# Mutations in a minibinder against a type IV restriction endonuclease Mrr domain

The site on this Ignavibacteriales protein, which contains a type IV restriction endonuclease Mrr domain, mixes exposed aromatic and leucine side chains with charges of both signs. A binder must cover the nonpolar groups while accommodating their polar neighbours. No assay was performed; all structures and effects on binding were predictions.

Target sequence: MNMERRREIDLLIEEFWKKGYLTLFRKFGTYLPEPSNIGGFEVDVIAKQKDNLAIGITLSDQDFKDPAFIKNKLSYLAQRQSRGTNKKVQLFVGVSILNLKFAKALLDELDPETKRNIKLFQIAEKPDLFIRKENRIEKILFS

Starting binder, 79 residues: MTEEDKKDLEDLLRFVDKTNEDNVKDSDVKEFVKQVRRAIKKGLDEEDLLVLVKQFRMIKRKYPGKSVDEMAKIAEGKV

Folding the sequences together gives this model.
């Protein structure tokens, strides 16, 4: 049970890494602290890239049973500003392939400026071999 | 960076260099090694390095009293 949620958050974090972020807080990590709620909403990841902060969440099948709640959460989180810089915090949202179309429809209902601050992506469990092949190429190029 | 930070950074880089993440069973340690390797590829400033040093100190708590070389062997299941 918790292993599936942890794996989903692992995949979300890999997308943050591809974009150059460092993970600061994550749910289900023993070496990193868990993120506090933001505005009463649970978040799964907080990451940084230079002075830019980002929030990550995953949305499950259960979450999509309440689309009004999802819209409120997305709108609130996507409008956050970092303390000190007043830059908007980027929001990353991971969903399964089964929910991707519905998630896109919900995002289209949001204010355009809010929607532009949200990056939606598909969480898909990948075999370690794909990740290993990618890492092997990186080692060859940068060893 | 303090001298302690510089020493921990050297240990961190040695640990990551000696550890094949594919052999690591502890998901937190595997995640840390992956993160460091990705971050080096993207380029790091001093603030980023300090974040990683702080995180490495958390990883070290899993291996009390162990040298970096011992930590890498243990993380890979070689001891």
């Amino acid at each position: 049970m918790n292993m599936e949620r942890r794996r989903e958050i692992d995949l979300l974090i890999e997308e943050f890494w591809k974009k150059g972020y460092l993970t600061l807080f994550r749910k289900f990590g023993t070496y990193l602290p868990e993120p506090s709620n933001i505005g009463g909403f649970e978040v799964d990841v907080i990451a940084k890239q230079k002075d830019n902060l980002a929030i990550g969440i995953t949305l499950s099948d259960q979450d999509f049973k309440d689309p009004a709640f999802i819209k409120n959460k997305l709108s609130y989180l996507a409008q956050r500003q970092s303390r000190g810089t007043n830059k908007k915090v980027q929001l990353f949202v991971g969903v399964s392939i089964l929910n991707l179309k519905f998630a896109k429809a919900l995002l289209d209902e949001l204010d355009p400026e809010t929607k532009r601050n949200i990056k939606l992506f598909q969480i898909a469990e990948k075999p370690d071999l794909f990740i290993r092949k990618e890492n092997r190429i990186e080692k060859i190029l940068f060893s | 960076m303090t001298e302690e930070d510089k020493k921990d950074l050297e240990d961190l880089l040695r640990f990551v260099d000696k550890t094949n993440e594919d052999n690591v069973k502890d998901s937190d340690v595997k995640e840390f090694v992956k993160q460091v390797r990705r971050a080096i590829k993207k380029g790091l400033d001093e603030e980023d390095l300090l974040v990683l040093v702080k995180q490495f100190r958390m990883i070290k708590r899993k291996y009390p009293g162990k040298s970096v070389d011992e930590m890498a062997k243990i993380a890979e299941g070689k001891v």

Each design was made by mutating the baseline, the best binder up to that point.

## Serine in place of Gln55

All told, the Ser55 variant was predicted to bind more weakly. Glutamine had hydrogen-bonded to the backbone of target Thr23 and touched target Leu32, whereas serine met only target Tyr31, probably being too short for that bond. Binder Lys42 also lost its backbone hydrogen bond to target Lys18. The starting design remained the baseline.

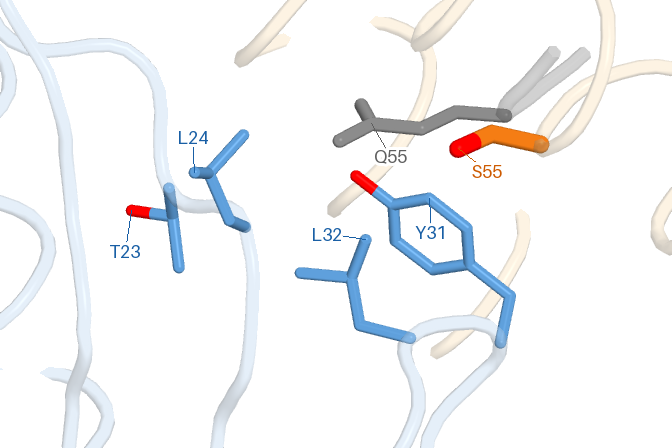
Serine (new, orange) in place of Gln55 (old, gray), with target Thr23, Leu24, Tyr31 and Leu32 in blue. Only one of the repeated predictions is pictured each time, with dashes for its possible hydrogen bonds; the description keeps to bonds found in a majority of the models.

## Serine in place of Glu31 and leucine in place of Gln55

Were Ser31 and Leu55 adopted, the target would be expected to be held far more weakly. No reliable complex emerged. Serine could not reproduce the salt bridge from Glu31 to target Arg26, nor leucine the hydrogen bond from Gln55, and either loss may have contributed.

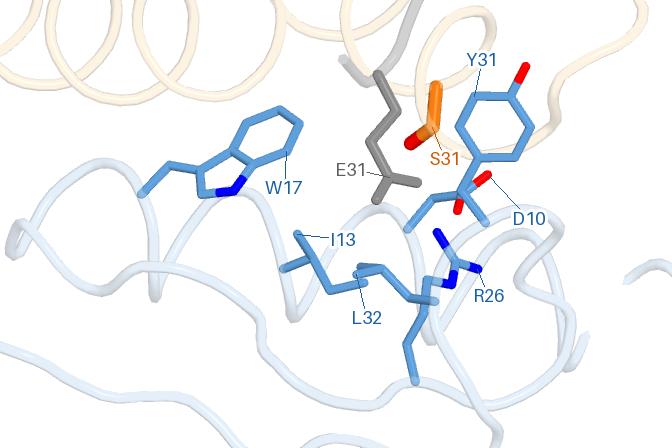
Serine in place of Glu31, with target Asp10, Trp17, Arg26 and Tyr31.

## Glutamine in place of Asp22

Upon mutation to Gln22, the modelled complex formed far less readily, and the binder's placement became uncertain. Asp22 lay in a loop and only grazed target Arg132, so its contacts did not explain so large an effect.

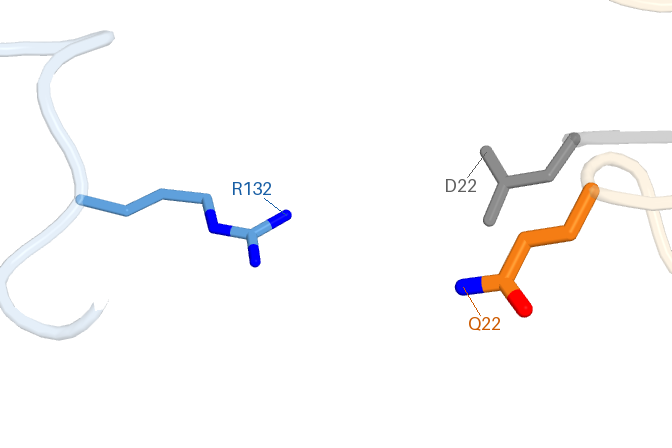
Glutamine in place of Asp22, with target Arg132.

## Phenylalanine in place of Glu31 and lysine in place of Leu52

Overall, the variant with Phe31 and Lys52 was predicted to bind much more weakly. It had no dependable binding geometry. Plausible causes were the removal of the salt bridge to target Arg26 and a new charge where Leu52 had rested against target Leu22.

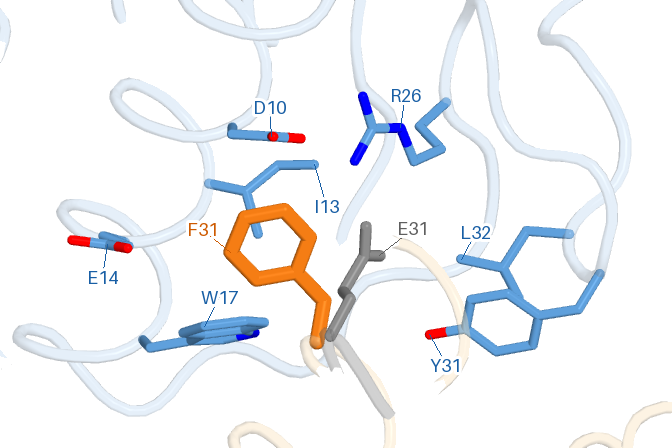
Phenylalanine in place of Glu31, superimposed on the earlier pose, with target Trp17, Arg26 and Tyr31.

## Isoleucine in place of Lys34 and glutamate in place of Arg38

With Ile34 and Glu38 adopted, the predicted hold on the target would be far weaker. Both original helix 2 residues had lain against target Trp17, and Lys34 had paired with target Glu14. The variant could not be placed reliably, perhaps because a positive patch had turned negative near that glutamate.

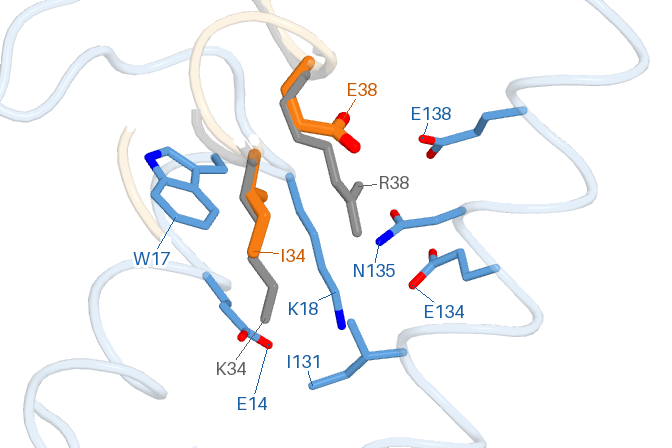
Isoleucine and glutamate in place of Lys34 and Arg38, superimposed on the earlier pose, with target Glu14, Trp17 and Lys18.

## Leucine in place of Asp28 and isoleucine in place of Val29

Upon introduction of Leu28 and Ile29, the complex was predicted to form far less readily, with no settled arrangement. Asp28 had formed a salt bridge with target Arg6, hydrogen-bonded to target Thr30 and touched target Tyr31. Val29 had made no consistent contact.

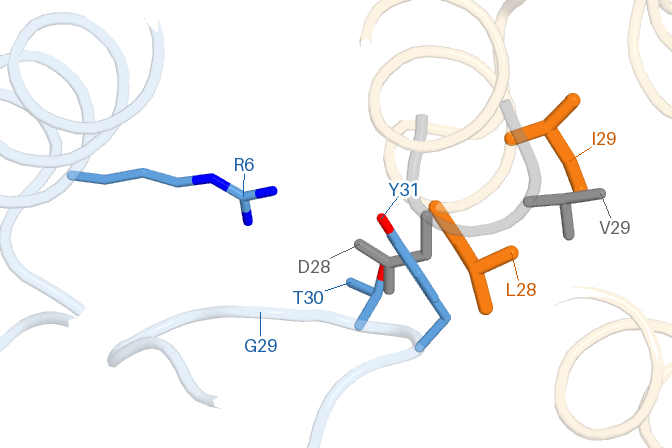
Leucine and isoleucine in place of Asp28 and Val29, with target Arg6, Thr30 and Tyr31.

## Leucine in place of Asp28

All told, the variant with Leu28 alone was also computed to bind far more weakly, again without a trustworthy placement. This mutation was therefore sufficient for a large loss, probably because leucine, although similar to aspartate in size, could make none of its polar interactions.

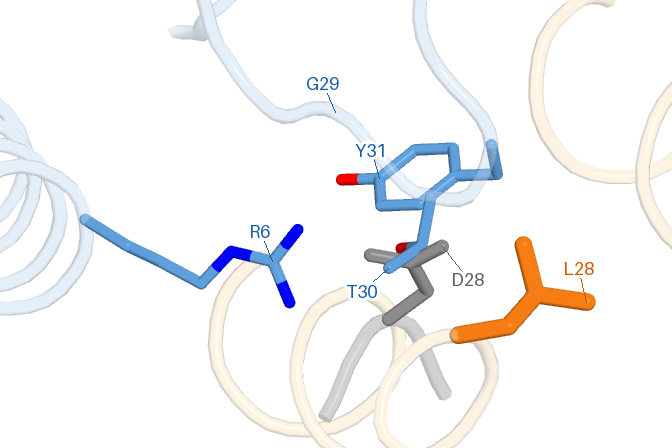
Leucine in place of Asp28, with target Arg6, Thr30 and Tyr31.

## Lysine in place of Glu47 and asparagine in place of Gln55

Were Lys47 and Asn55 adopted, a far weaker hold would be expected. Lysine might have relieved repulsion between binder Glu47 and target Asp51, while asparagine shortened the amide that had reached target Thr23. The complex was too uncertain to confirm either effect.

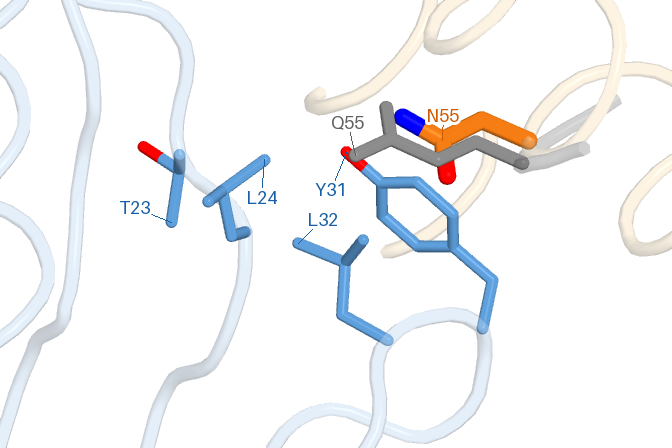
Asparagine in place of Gln55, with target Thr23, Tyr31 and Leu32.

## Valine in place of Phe32 and proline in place of Arg37

Upon mutation to Val32 and Pro37, the modelled complex formed much less readily and was poorly defined. Phe32 had leaned against target Tyr31, while Arg37 had no regular partner. Loss of the aromatic ring, distortion of helix 2 by proline, or both could have been responsible.

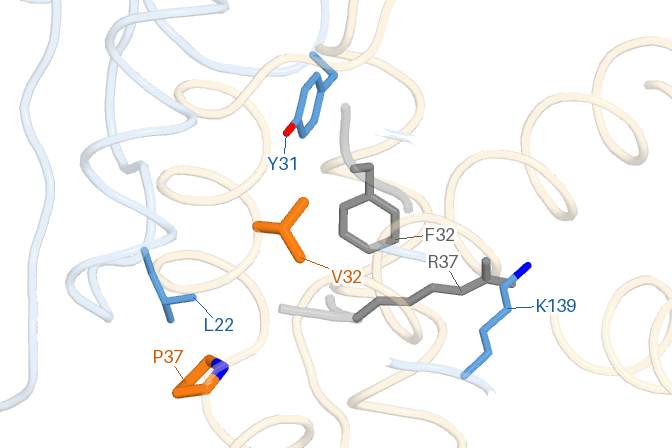
Valine and proline in place of Phe32 and Arg37, superimposed on the earlier pose, with target Leu22, Tyr31 and Lys139.

## Tyrosine in place of Arg38

Overall, the Tyr38 variant was predicted to bind more strongly. Arginine had touched only target Trp17. Tyrosine kept that contact, settled against target Glu14 and Lys18, and hydrogen-bonded to the glutamate. A broad ring with a polar tip apparently suited this partly aromatic, partly charged target helix. This design became the baseline.

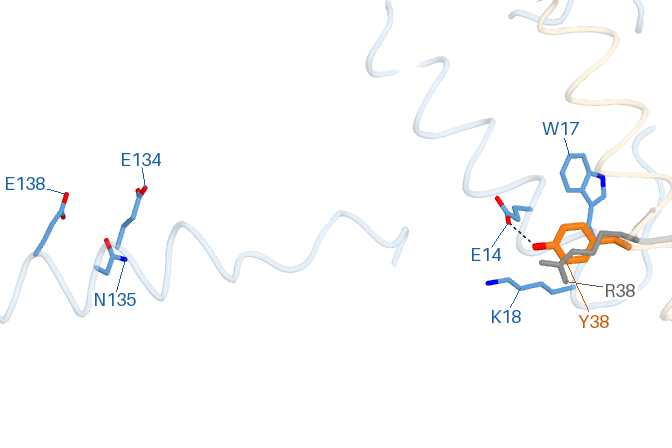
Tyrosine in place of Arg38, with target Glu14, Trp17 and Lys18.

## Isoleucine in place of Asp28 and glutamate in place of Tyr38

With Ile28 and Glu38 adopted, the predicted hold would be far weaker. No credible binding mode was found. Isoleucine could not hydrogen-bond to target Thr30, and glutamate exchanged the tyrosine ring for a like charge near target Glu14; their effects were not separated.

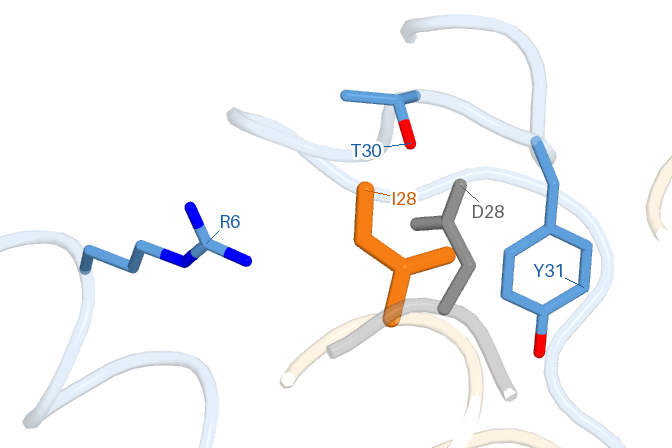
Isoleucine in place of Asp28, with target Arg6, Thr30 and Tyr31.

## Alanine in place of Asp28 and lysine in place of Glu31

Upon introduction of Ala28 and Lys31, the complex was computed to form far less readily. Alanine still touched target Tyr31 but lost the hydrogen bond to target Thr30. Lysine gained a salt bridge to target Asp10, yet forfeited the one to target Arg26 and approached the positive charges of that residue and target Arg6. Binder Ser27 also lost its hydrogen bond to Arg6. The new ion pair evidently did not compensate.

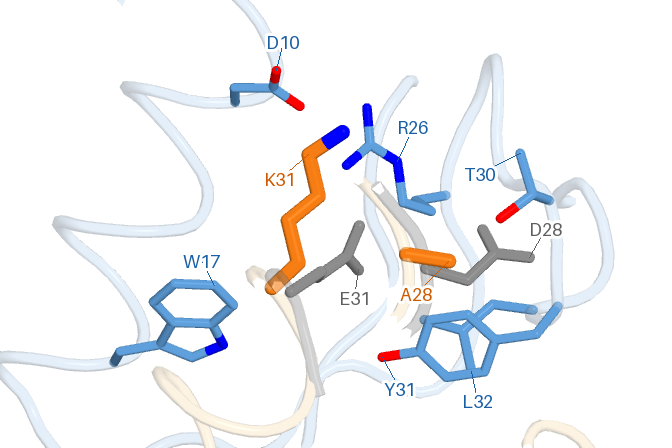
Alanine and lysine in place of Asp28 and Glu31, with target Asp10, Arg26, Thr30 and Tyr31.

## Asparagine in place of Gln55

All told, the Asn55 variant was predicted to bind far more weakly. Shorter by one methylene, asparagine retained contact with target Tyr31 but lost target Leu32 and the backbone hydrogen bond to target Thr23. Elsewhere, binder Gln35 gained a bond to Thr23, and binder Asp28 lost contact with Tyr31. As with serine, insufficient reach was the likely problem.

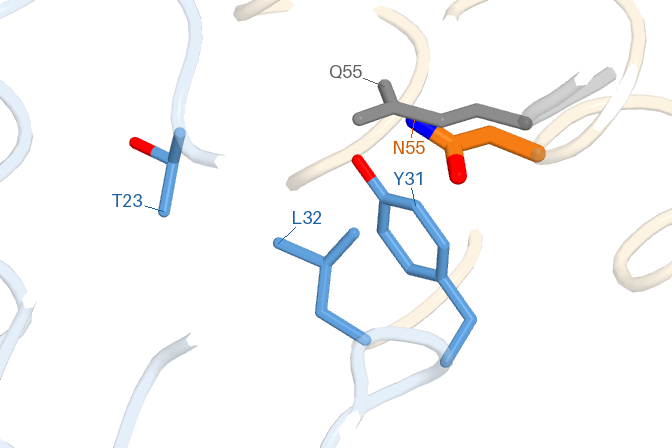
Asparagine in place of Gln55, with target Thr23, Tyr31 and Leu32.

## Asparagine in place of Lys34 and glutamine in place of Glu47

Were Asn34 and Gln47 adopted, the target would be expected to be held about as tightly. Asparagine stayed against target Trp17 but gave up the salt bridge to target Glu14. Glutamine removed the like charge near target Asp51 while loosening contact with target Lys48. These effects may have cancelled or each been small, and neither mutation was retained.

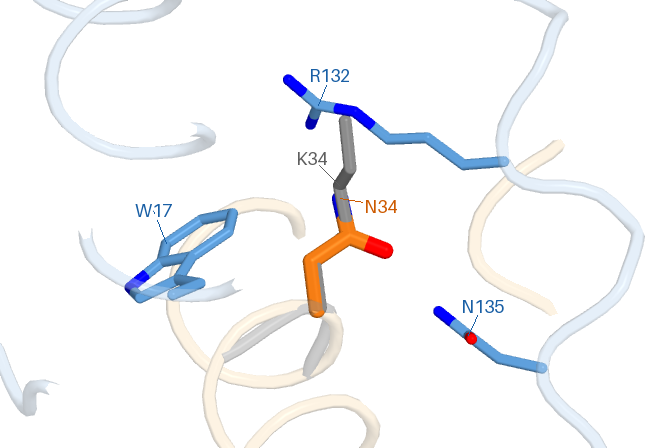
Asparagine in place of Lys34, with the old binder superimposed on the new pose beside target Trp17, Arg132 and Asn135.

## Isoleucine in place of both Ala39 and Val51

Upon mutation to Ile39 and Ile51, the modelled complex formed more readily. On helix 2, alanine had scarcely reached target Leu22, whereas isoleucine met target Trp17, Gly20 and Leu22. On helix 3, Ile51 kept valine's contact with Leu22 and added target Leu24 and Lys48. Binder Ser27 lost its bond to target Arg6, and binder Glu31 no longer lay near target Asp10. Fuller nonpolar packing probably helped, although neither mutation was tested alone. Both entered the baseline.

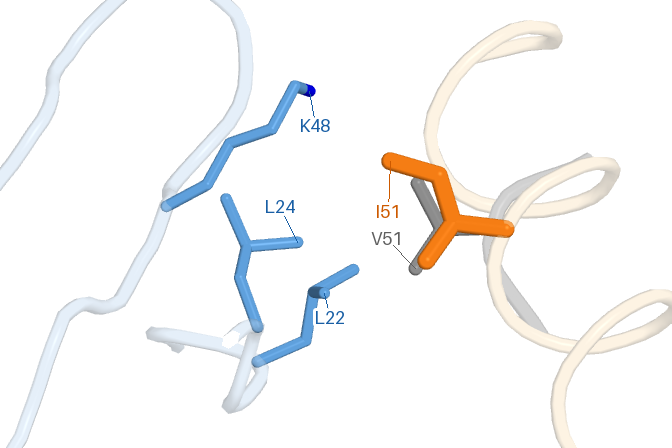
Isoleucine in place of Val51, with target Leu22, Leu24 and Lys48.

## Arginine in place of Asp48

Overall, the Arg48 variant was predicted to bind more weakly. Arginine remained against target Leu22 and hydrogen-bonded to the backbone of target Gly20, but lost the salt bridge to target Lys48. Binder Ile39, Ile51 and Gln55 also parted from target Trp17, Lys48 and Tyr31, respectively, suggesting that the charge pair had helped seat both helices.

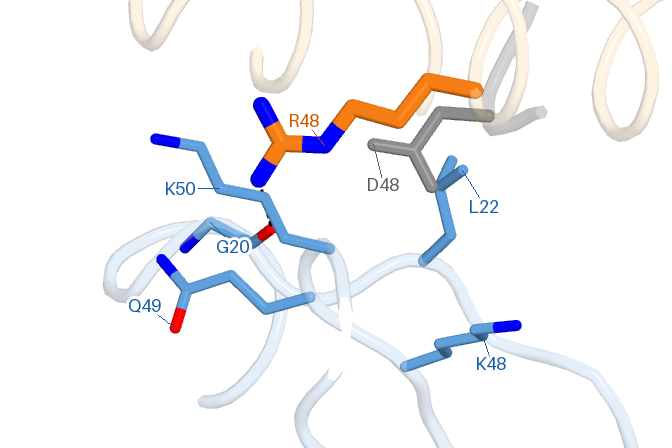
Arginine in place of Asp48, with target Gly20, Leu22 and Lys48.

## Tyrosine in place of Lys42 and asparagine in place of Ile51

With Tyr42 and Asn51 adopted, the predicted hold would be about equally tight. Tyrosine preserved the backbone hydrogen bond to target Lys18 and added contact with target Lys19. Asparagine still touched target Leu22 and Leu24, but not Lys48. Binder Asp48 traded its Leu22 contact for a bond to the backbone of target Lys50, and binder Glu31 left target Tyr31 and neared target Asp10. Gains and losses seemed to balance, and the baseline was unchanged.

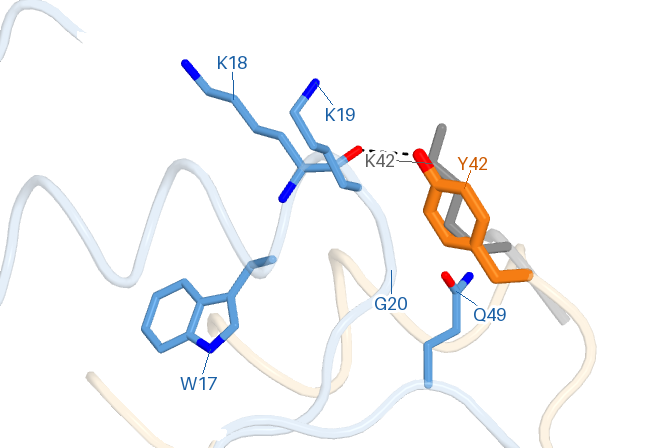
Tyrosine in place of Lys42, with target Lys18, Lys19 and Gly20.

## What the predictions favored

The best design carried tyrosine in place of Arg38 and isoleucine in place of both Ala39 and Val51. It was predicted to bind far more strongly than the starting binder, through a confidently modelled interface.

Final sequence: MTEEDKKDLEDLLRFVDKTNEDNVKDSDVKEFVKQVRYIIKKGLDEEDLLILVKQFRMIKRKYPGKSVDEMAKIAEGKV

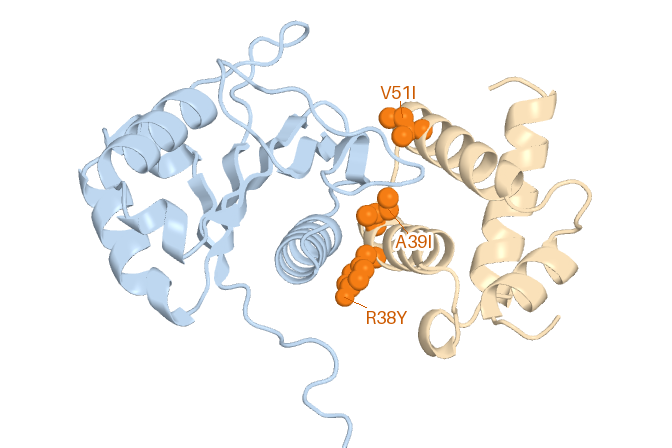
The final complex, with the target pale blue, the binder pale orange and the mutated Tyr38, Ile39 and Ile51 side chains as orange spheres.

The predictions favored broad coverage of target Trp17, Leu22, Leu24 and Tyr31. On the binder, this came from a hydrogen-bonding aromatic at position 38, larger aliphatic side chains at 39 and 51 taken together, and the untested Met58 and Ile59. Asparagine at 51 was tolerated alongside Tyr42, so that position was not strictly hydrophobic.

Among polar groups, they favored a full-length glutamine at binder position 55 to reach the backbone of target Thr23, which the unmutated binder Gln35 also engaged. They also favored keeping binder Asp28, Glu31 and Asp48 opposite target Thr30, Arg26 and Lys48, respectively, although Glu31 was only mutated in combination. The charges of binder Lys34 and Glu47 could be removed together without evident cost.

The binder mutations that the predictions most clearly disfavored were shortening Gln55, making Asp28 nonpolar, reversing the charge of Asp48 and, for unclear reasons, placing glutamine at 22. On evidence from paired mutations only, they also argued against glutamate at 38, lysine at 31 or 52, and proline within helix 2.